Engineer: The target is subunit B of a bacterial aspartyl/glutamyl-tRNA amidotransferase, possibly just one domain: MKQITDSGAIESLVDEVLAANAANVAEFKAGKEKAFNALVGQVMKAAKGKANPQQVNDLLRKKLTD

The starting binder is an antibody Fv: VH: EVQLVESGGGLVQPKGSLKLSCAASGFTFSKYYMNWVRQAPGKGLEWVARIRVKALDYATYYADSVKDRFTISRDDSQSMLYLQMNNLKTEDTAMYYCVRINNTTVGGIYTLYFDYWGQGTLVTVSA VL: DIQMTQSTSSLSASLGDRVTISCRASQDDGLGVNWYQQKPDGTVKVLIYYADYLASGVPSRFSGSGSGTDYSLTISNLEQEDIATYFCQQGDDVPITFGGGTKLEIK

This is the structural model for those sequences.
């Protein structure tokens, strides 16, 4: 299975997941750090397992905390 | 080199107030959650407060033992962390550590740990 | 809230020994625990994060293990500089809780 390596493609998936998962984003913003892992799972699902998990985590962290 | 230097500790009477400072250097302070952790003499470590980053509205969290008496704050332009302590009690006597949170991904799991600790500043609350 | 219990408050061992320090969480929150070393002068550093990942610069004689509610820290080939108090801590969500600590002495 080939990984998606285009950072723009991964970033688009991350943006879609953040928009579609307002409840998990709200929990994370309310202080529930574990809600972050739920968001990672949704991005991996959207990528059909073809995204690098570390890259997904890094982008989500950046989008949520930068 | 990451450095965290606490100051502002001292002797204070019960019901008094004290403000602790922590000067941070060697990293981009604004990117990190910051915490205070304390240790009473001869006792273990107790988490006191956390402050998040600007993107998370600088949200704050407190241990029940200090809620409504302590206020954590930060000044990202000066790389300073603060702890305002009001209505102090003898049980607040402790070494107070400024602590940085590192976040990382391990096996696809987001996790947090306290990666750098200051040397501490001693607060003594005694009549 | 999760309570972290270190049932052994102090232990003595000889140089070169292998020692194991235990930590139990009152419930499994799906996360590993972190381990910290506090030297006699009060300085604190992280040793292990997420149960068994070695922090940068920590000697390989330190290792962590465990899952669920039961965790341990192992020090192989004990050295003089390992005299310290060791704390476990549950991971991410506030309130953050530490074990009561285990003081290690060289006999």
């Amino acid at each position: 299975m080939k990984q998606i390596t285009d950072s723009g493609a991964i970033e688009s998936l991350v943006d879609e997941v953040l928009a579609a998962n307002a409840a998990n984003v709200a929990e994370f913003k309310a202080g529930k750090e574990k809600a972050f892992n739920a968001l990672v799972g949704q991005v991996m699902k959207a990528a059909k397992g073809k995204a690098n998990p570390q890259q997904v985590n890094d982008l989500l962290r950046k989008k949520l905390t930068d | 080199e990451v450095q965290l230097v606490e100051s502002g500790g001292g002797l204070v009477q019960p019901k008094g107030s004290l403000k602790l400072s922590c000067a941070a250097s060697g990293f981009t302070f604004s990117k990190y959650y910051m915490n205070w952790v304390r240790q009473a003499p001869g006792k273990g470590l107790e988490w006191v407060a956390r402050i998040r980053v600007k993107a998370l509205d600088y949200a704050t969290y407190y241990a029940d033992s200090v809620k409504d008496r302590f206020t954590i704050s930060r000044d990202d332009s000066q790389s300073m962390l603060y702890l305002q302590m009001n209505n102090l009690k003898t049980e607040d006597t402790a070494m107070y550590y400024c602590v940085r949170i590192n976040n990382t991904t391990v096996g696809g799991i987001y996790t947090l740990y306290f990666d750098y600790w200051g040397q501490g500043t001693l607060v003594t609350v005694s009549a | 809230d999760i309570q972290m219990t270190q049932s052994t408050s102090s232990l003595s061992a000889s140089l070169g020994d292998r020692v194991t320090i235990s930590c139990r969480a009152s419930q499994d929150d799906g996360l590993g625990v972190n381990w910290y070393q506090q030297k006699p002068d009060g300085t604190v550093k992280v040793l292990i994060y997420y149960a068994d990942y070695l922090a940068s610069g920590v000697p390989s004689r330190f290792s962590g293990s465990g899952s669920g509610t039961d965790y341990s820290l192992t020090i192989s080939n004990l050295e003089q500089e390992d005299i310290a108090t060791y704390f476990c801590q549950q991971g991410d969500d506030v309130p953050i809780t530490f074990g009561g600590g285990t003081k290690l002495e060289i006999k």

How does it sit?

Analyst: All structures and binding verdicts here come from computation, not experiment. Numbering is sequential along each chain, with HC for heavy and LC for light.

The antibody surrounds target E33, which hydrogen-bonds to HC Y33, forms a salt bridge with HC R52, and touches HC L112 and LC D92. CDR-H2 lies against target F28, K29, G31 and T65. CDR-H3 reaches the helical residues F36, N37, Q54, N57 and R61, while the light chain meets K34.

Engineer: Evaluate HC R52Y, A55S and N103W together: better binder, worse or equivalent?

Analyst: Far worse, by prediction. Originally, HC R52 pairs with target E33, HC A55 touches target T65, and HC N103 touches target R61. The variant has no reliable pose, so its contacts cannot tell us which substitution is responsible.

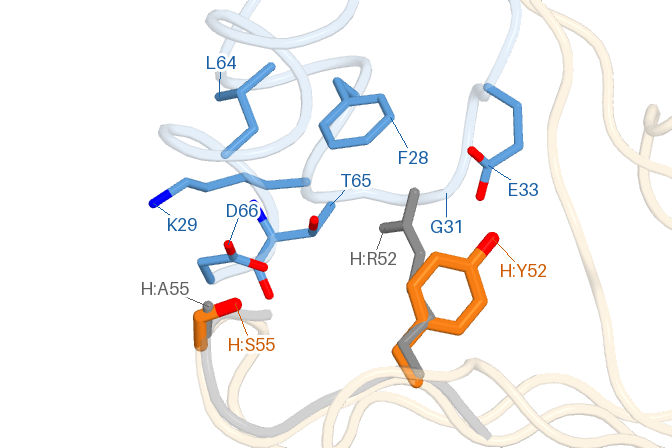
HC R52Y and A55S laid onto the starting pose near target F28, E33 and T65, with old side chains gray, new ones orange and target residues blue. Each close-up shows one of several predicted models, with close polar atoms joined by dashes; the discussion ignores those that don't recur across predictions.

Engineer: Does HC N103K and Y110H with LC D29E bind more tightly than the start?

Analyst: Yes, it is predicted to, and becomes the current lead. HC H110 keeps tyrosine's contact with target F36 and backbone hydrogen bond to N37, while adding hydrogen bonds to E33 and R61. LC E29, longer than aspartate, turns a marginal contact with target K34 into a salt bridge. HC K103 still rests against target R61. The new polar links plausibly help, though the credit is shared.

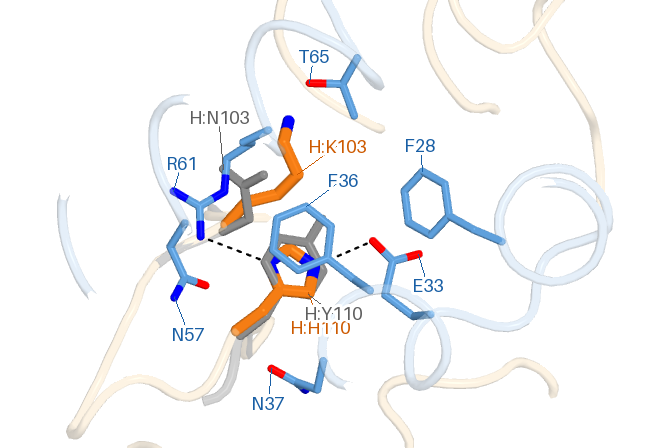
HC Y110H and N103K near target E33, F36, N37 and R61.

Engineer: Would LC D92L lose grip on the target?

Analyst: No, its modelled grip tightens, and it is carried forward. The CDR-L3 aspartate touches target E33, while leucine touches both E33 and K34. It probably helps to remove a negative charge beside a glutamate and cover the hydrocarbon stems of both residues.

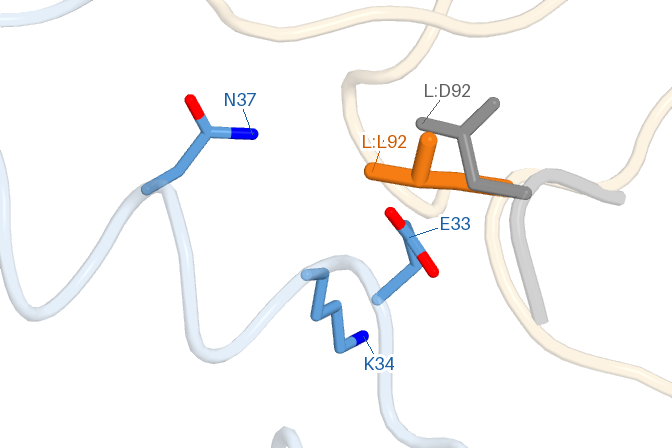
LC D92L beside target E33, K34 and N37.

Engineer: How does HC R52Y alone rate against the current lead?

Analyst: As a much worse predicted binder. Tyrosine still touches target G31 and hydrogen-bonds to E33, but arginine's salt bridge and its bonds to the F28 and K29 backbone disappear. A neutral hydroxyl apparently cannot replace a charged group that donates several hydrogen bonds.

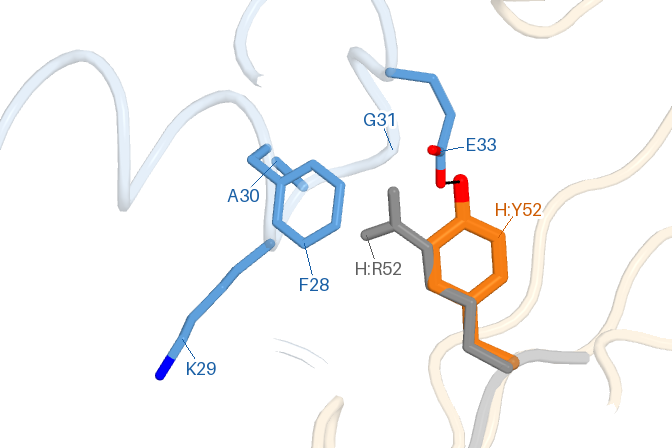
HC R52Y near target F28, K29, G31 and E33.

Engineer: Does HC H110F bind more tightly than the current lead?

Analyst: No, predicted binding is far weaker. Phenylalanine touches target F36 and R61 and keeps the backbone bond to N37, but has no ring nitrogens to hydrogen-bond with E33 and R61. That suggests histidine's polarity matters beyond filling space.

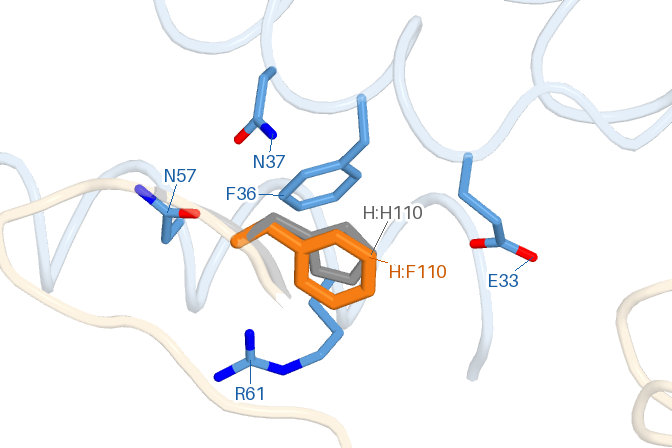
HC H110F among target E33, F36, N37 and R61.

Engineer: Would HC T104R with LC L92N lose grip?

Analyst: Yes, the computed grip loosens greatly. HC 104 loses its backbone hydrogen bond to target R61 and only grazes it, now bringing a like charge. LC N92 keeps leucine's contact with target E33 but loses K34. Either change could be costly.

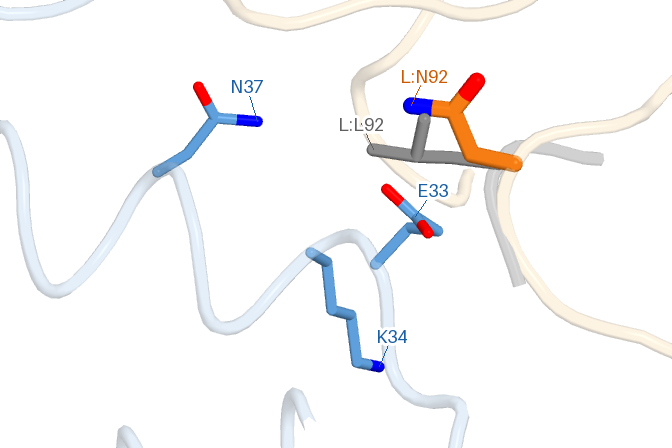
LC L92N beside target E33, K34 and N37.

Engineer: Evaluate HC H110F with LC L92T.

Analyst: A far worse binder in the prediction. Both original residues touch target E33, but the variant's pose is too uncertain for comparison. HC H110F is already damaging alone, so this says little about threonine at LC 92.

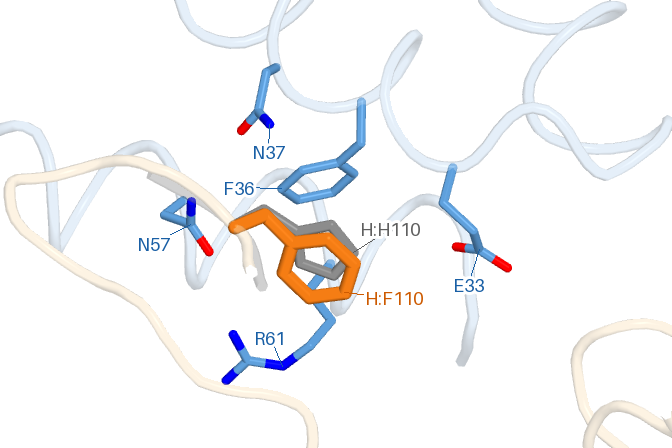
HC H110F with target E33, F36, N37 and R61.

Engineer: Is binding tighter with HC T105S, HC H110Y and LC L92D?

Analyst: No, it is expected to be much weaker. The two reversions give up HC H110's hydrogen bonds to target E33 and R61, and LC L92's contact with target K34. At HC 105, serine merely touches target N57, losing threonine's Q54 contact and its bonds to N57 and R61. Serine's own share of the cost is unclear.

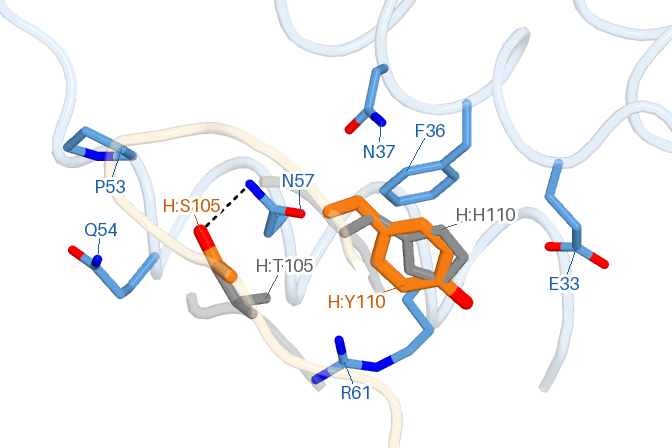
HC H110Y and T105S near target E33, Q54, N57 and R61.

Engineer: Would HC Y33N loosen the hold?

Analyst: Yes, sharply, according to the model. This CDR-H1 tyrosine lies against target E33 and hydrogen-bonds to it, whereas asparagine hardly reaches it. Being polar seems insufficient without the length.

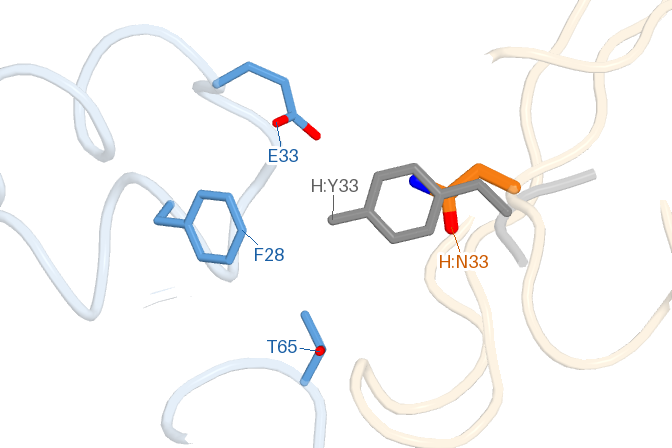
HC Y33N near target F28, E33 and T65.

Engineer: HC T105I with G108E: better, worse or equivalent?

Analyst: Predicted to be far worse. Isoleucine has no hydroxyl and keeps only a contact with target N57. HC E108 reaches target M44 and P53 but loses glycine's backbone bond to N57. Elsewhere, HC L56 gains contact with target T65, HC Y61 loses a bond to the target G31 backbone, and HC K103 sits near the like charge of target R61. The added contacts apparently cannot repay the lost bonds.

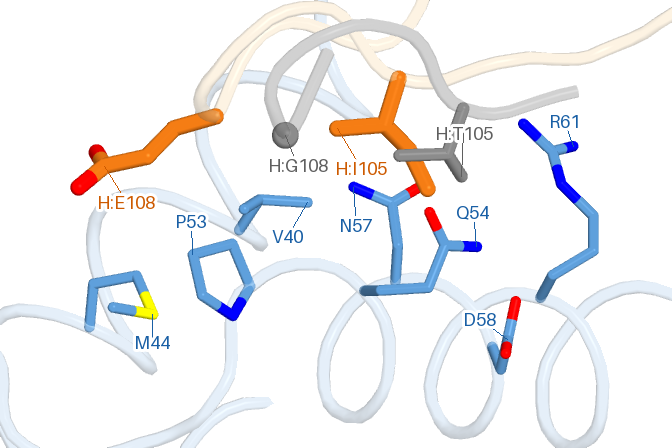
HC G108E and T105I near target M44, P53, N57 and R61.

Engineer: Does HC L112I with LC L92M bind more tightly?

Analyst: Yes, by prediction, making it the current lead. Both positions stay hydrophobic and against target E33, although methionine lacks leucine's K34 contact in this model. The contacts do not explain the gain, and neither substitution is isolated.

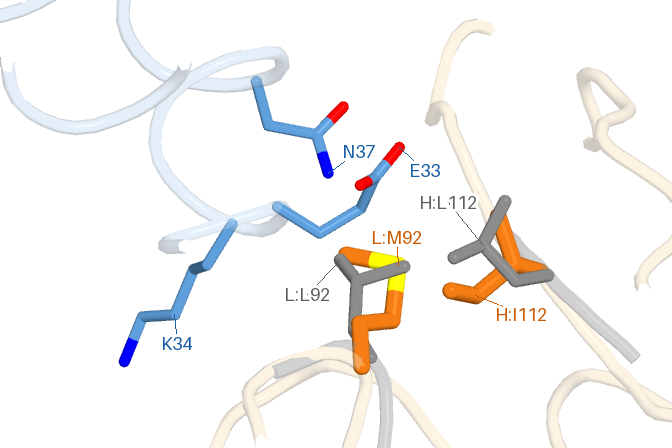
LC L92M and HC L112I near target E33, K34 and N37.

Engineer: Would HC T104G lose grip?

Analyst: Yes, its predicted grip loosens. In the current lead, this threonine only brushes target R61, and glycine actually gains a backbone hydrogen bond to it. The contacts therefore miss the cause, which might be extra flexibility in CDR-H3.

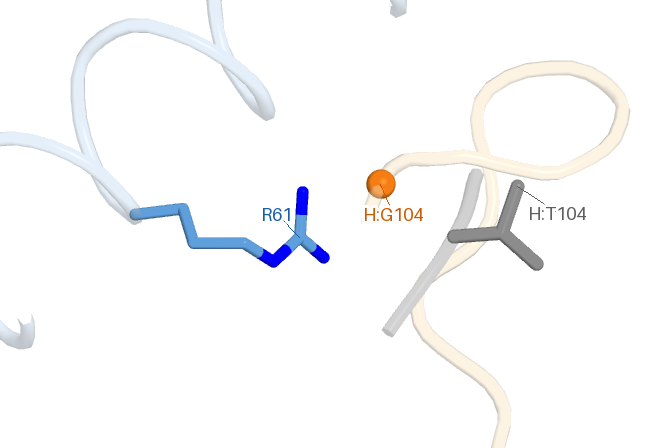
HC T104G beside target R61.

Engineer: Evaluate HC R52Y with V53H.

Analyst: Far worse, as computed. HC H53 makes fuller contact with target T65 than valine does, and HC L56 picks up target K29. However, HC Y52 trades the target E33 salt bridge and F28 backbone bond for contact and a backbone bond with G31. As with HC R52Y alone, losing arginine is the likely problem.

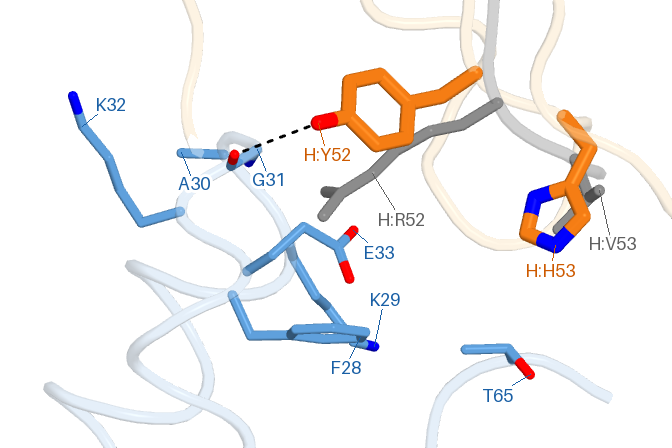
HC R52Y and V53H near target F28, G31, E33 and T65.

Engineer: Does HC T105Y bind more tightly than the current lead?

Analyst: No, modelled binding is far weaker. The ring adds contact with target P53, and HC I109 gains target N37, but threonine's hydrogen bonds to N57 and R61 vanish. So do the bonds from HC G108 to target N57 and HC H110 to target R61. The bulk seems to disturb the loop's wider network.

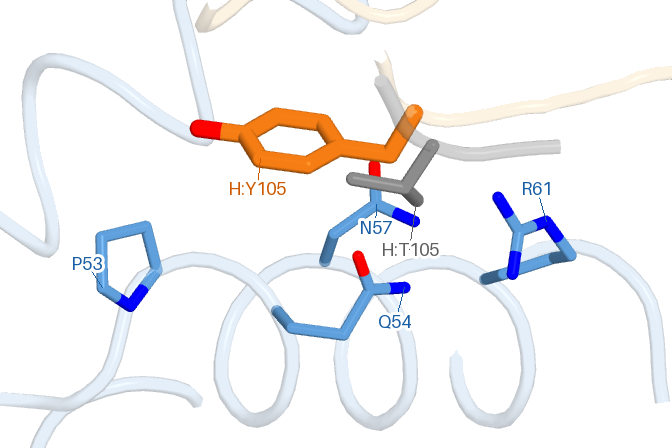
HC T105Y near target P53, Q54, N57 and R61.

Engineer: Would HC F114L with LC D93E and I96V lose grip?

Analyst: No, its grip is expected to tighten, and it becomes the current lead. HC 114 and LC 96 have no lasting target contact before or after. LC E93 only skims target G31, K32 and K34, giving up aspartate's K32 contact and bonds to the E33 and K34 backbone. Meanwhile, LC M92 gains a backbone-to-backbone bond with target E33. The loop may settle differently, but the contacts leave the gain largely unexplained.

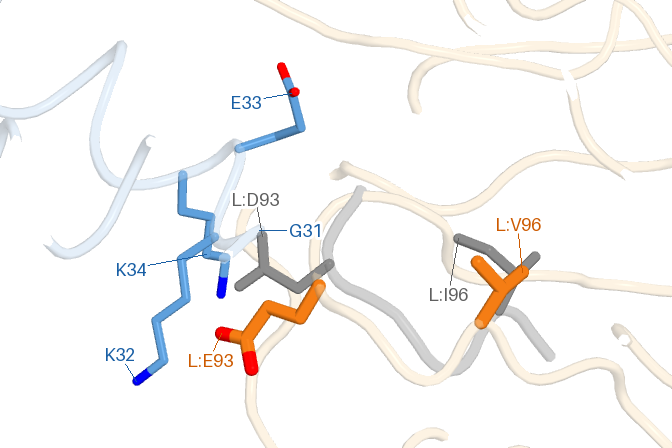
LC D93E and I96V near target G31, K32, E33 and K34.

Engineer: HC L56Q with LC E29L: better, worse or equivalent?

Analyst: Much worse, the prediction says. HC 56 leaves target F28 for T65, and LC 29 loses its faint contact with target K34. HC Y33 also loses target E33, and HC R52 its bond to the target K29 backbone. Leucine against F28 may steady these central contacts, but the two substitutions cannot be separated.

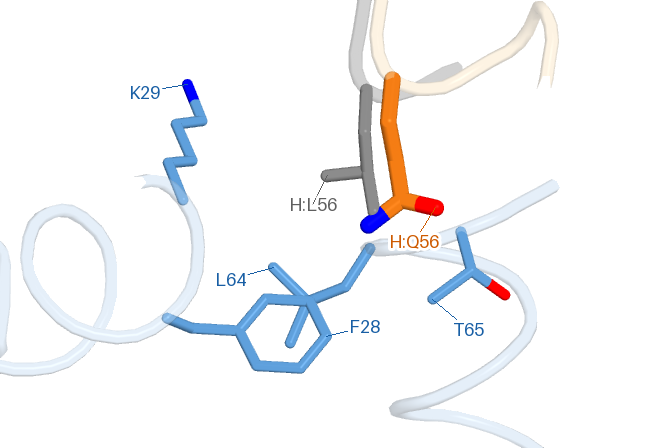
HC L56Q near target F28, K29 and T65.

Engineer: Which design is best overall?

Analyst: The one carrying HC N103K, Y110H, L112I and F114L with LC D29E, D92M, D93E and I96V. It is predicted to bind far better than the start, with a confidently modelled interface. Its sequence is: VH: EVQLVESGGGLVQPKGSLKLSCAASGFTFSKYYMNWVRQAPGKGLEWVARIRVKALDYATYYADSVKDRFTISRDDSQSMLYLQMNNLKTEDTAMYYCVRINKTTVGGIHTIYLDYWGQGTLVTVSA VL: DIQMTQSTSSLSASLGDRVTISCRASQDEGLGVNWYQQKPDGTVKVLIYYADYLASGVPSRFSGSGSGTDYSLTISNLEQEDIATYFCQQGMEVPVTFGGGTKLEIK

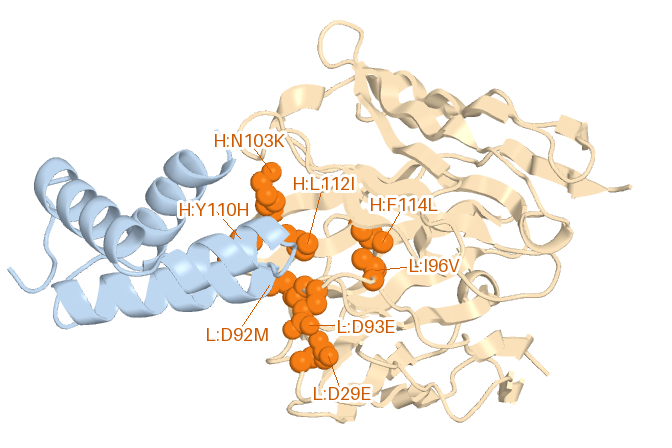
The final complex, with the target pale blue, the binder pale orange and side chains that differ from the start as orange spheres.

Engineer: What does this target want from a binder?

Analyst: The predictions favor surrounding target E33 with well-placed partners: arginine at HC 52 for charge and backbone bonds, tyrosine at HC 33 for reach, and histidine at HC 110 to link it with target R61. Beside these they favor hydrophobic side chains, leucine or methionine at LC 92 and, less certainly, isoleucine at HC 112.

At target N57 and R61, they favor the small hydroxyl-bearing threonine at HC 105, supported by threonine at HC 104. Glycine at HC 108 and leucine at HC 56 look worth keeping, though that evidence comes from combined substitutions.

They disfavor an aspartate at LC 92 beside target E33, shortening HC Y33, and aromatic replacements at HC 52, 105 or 110 that sacrifice hydrogen bonds, even where the ring adds contact.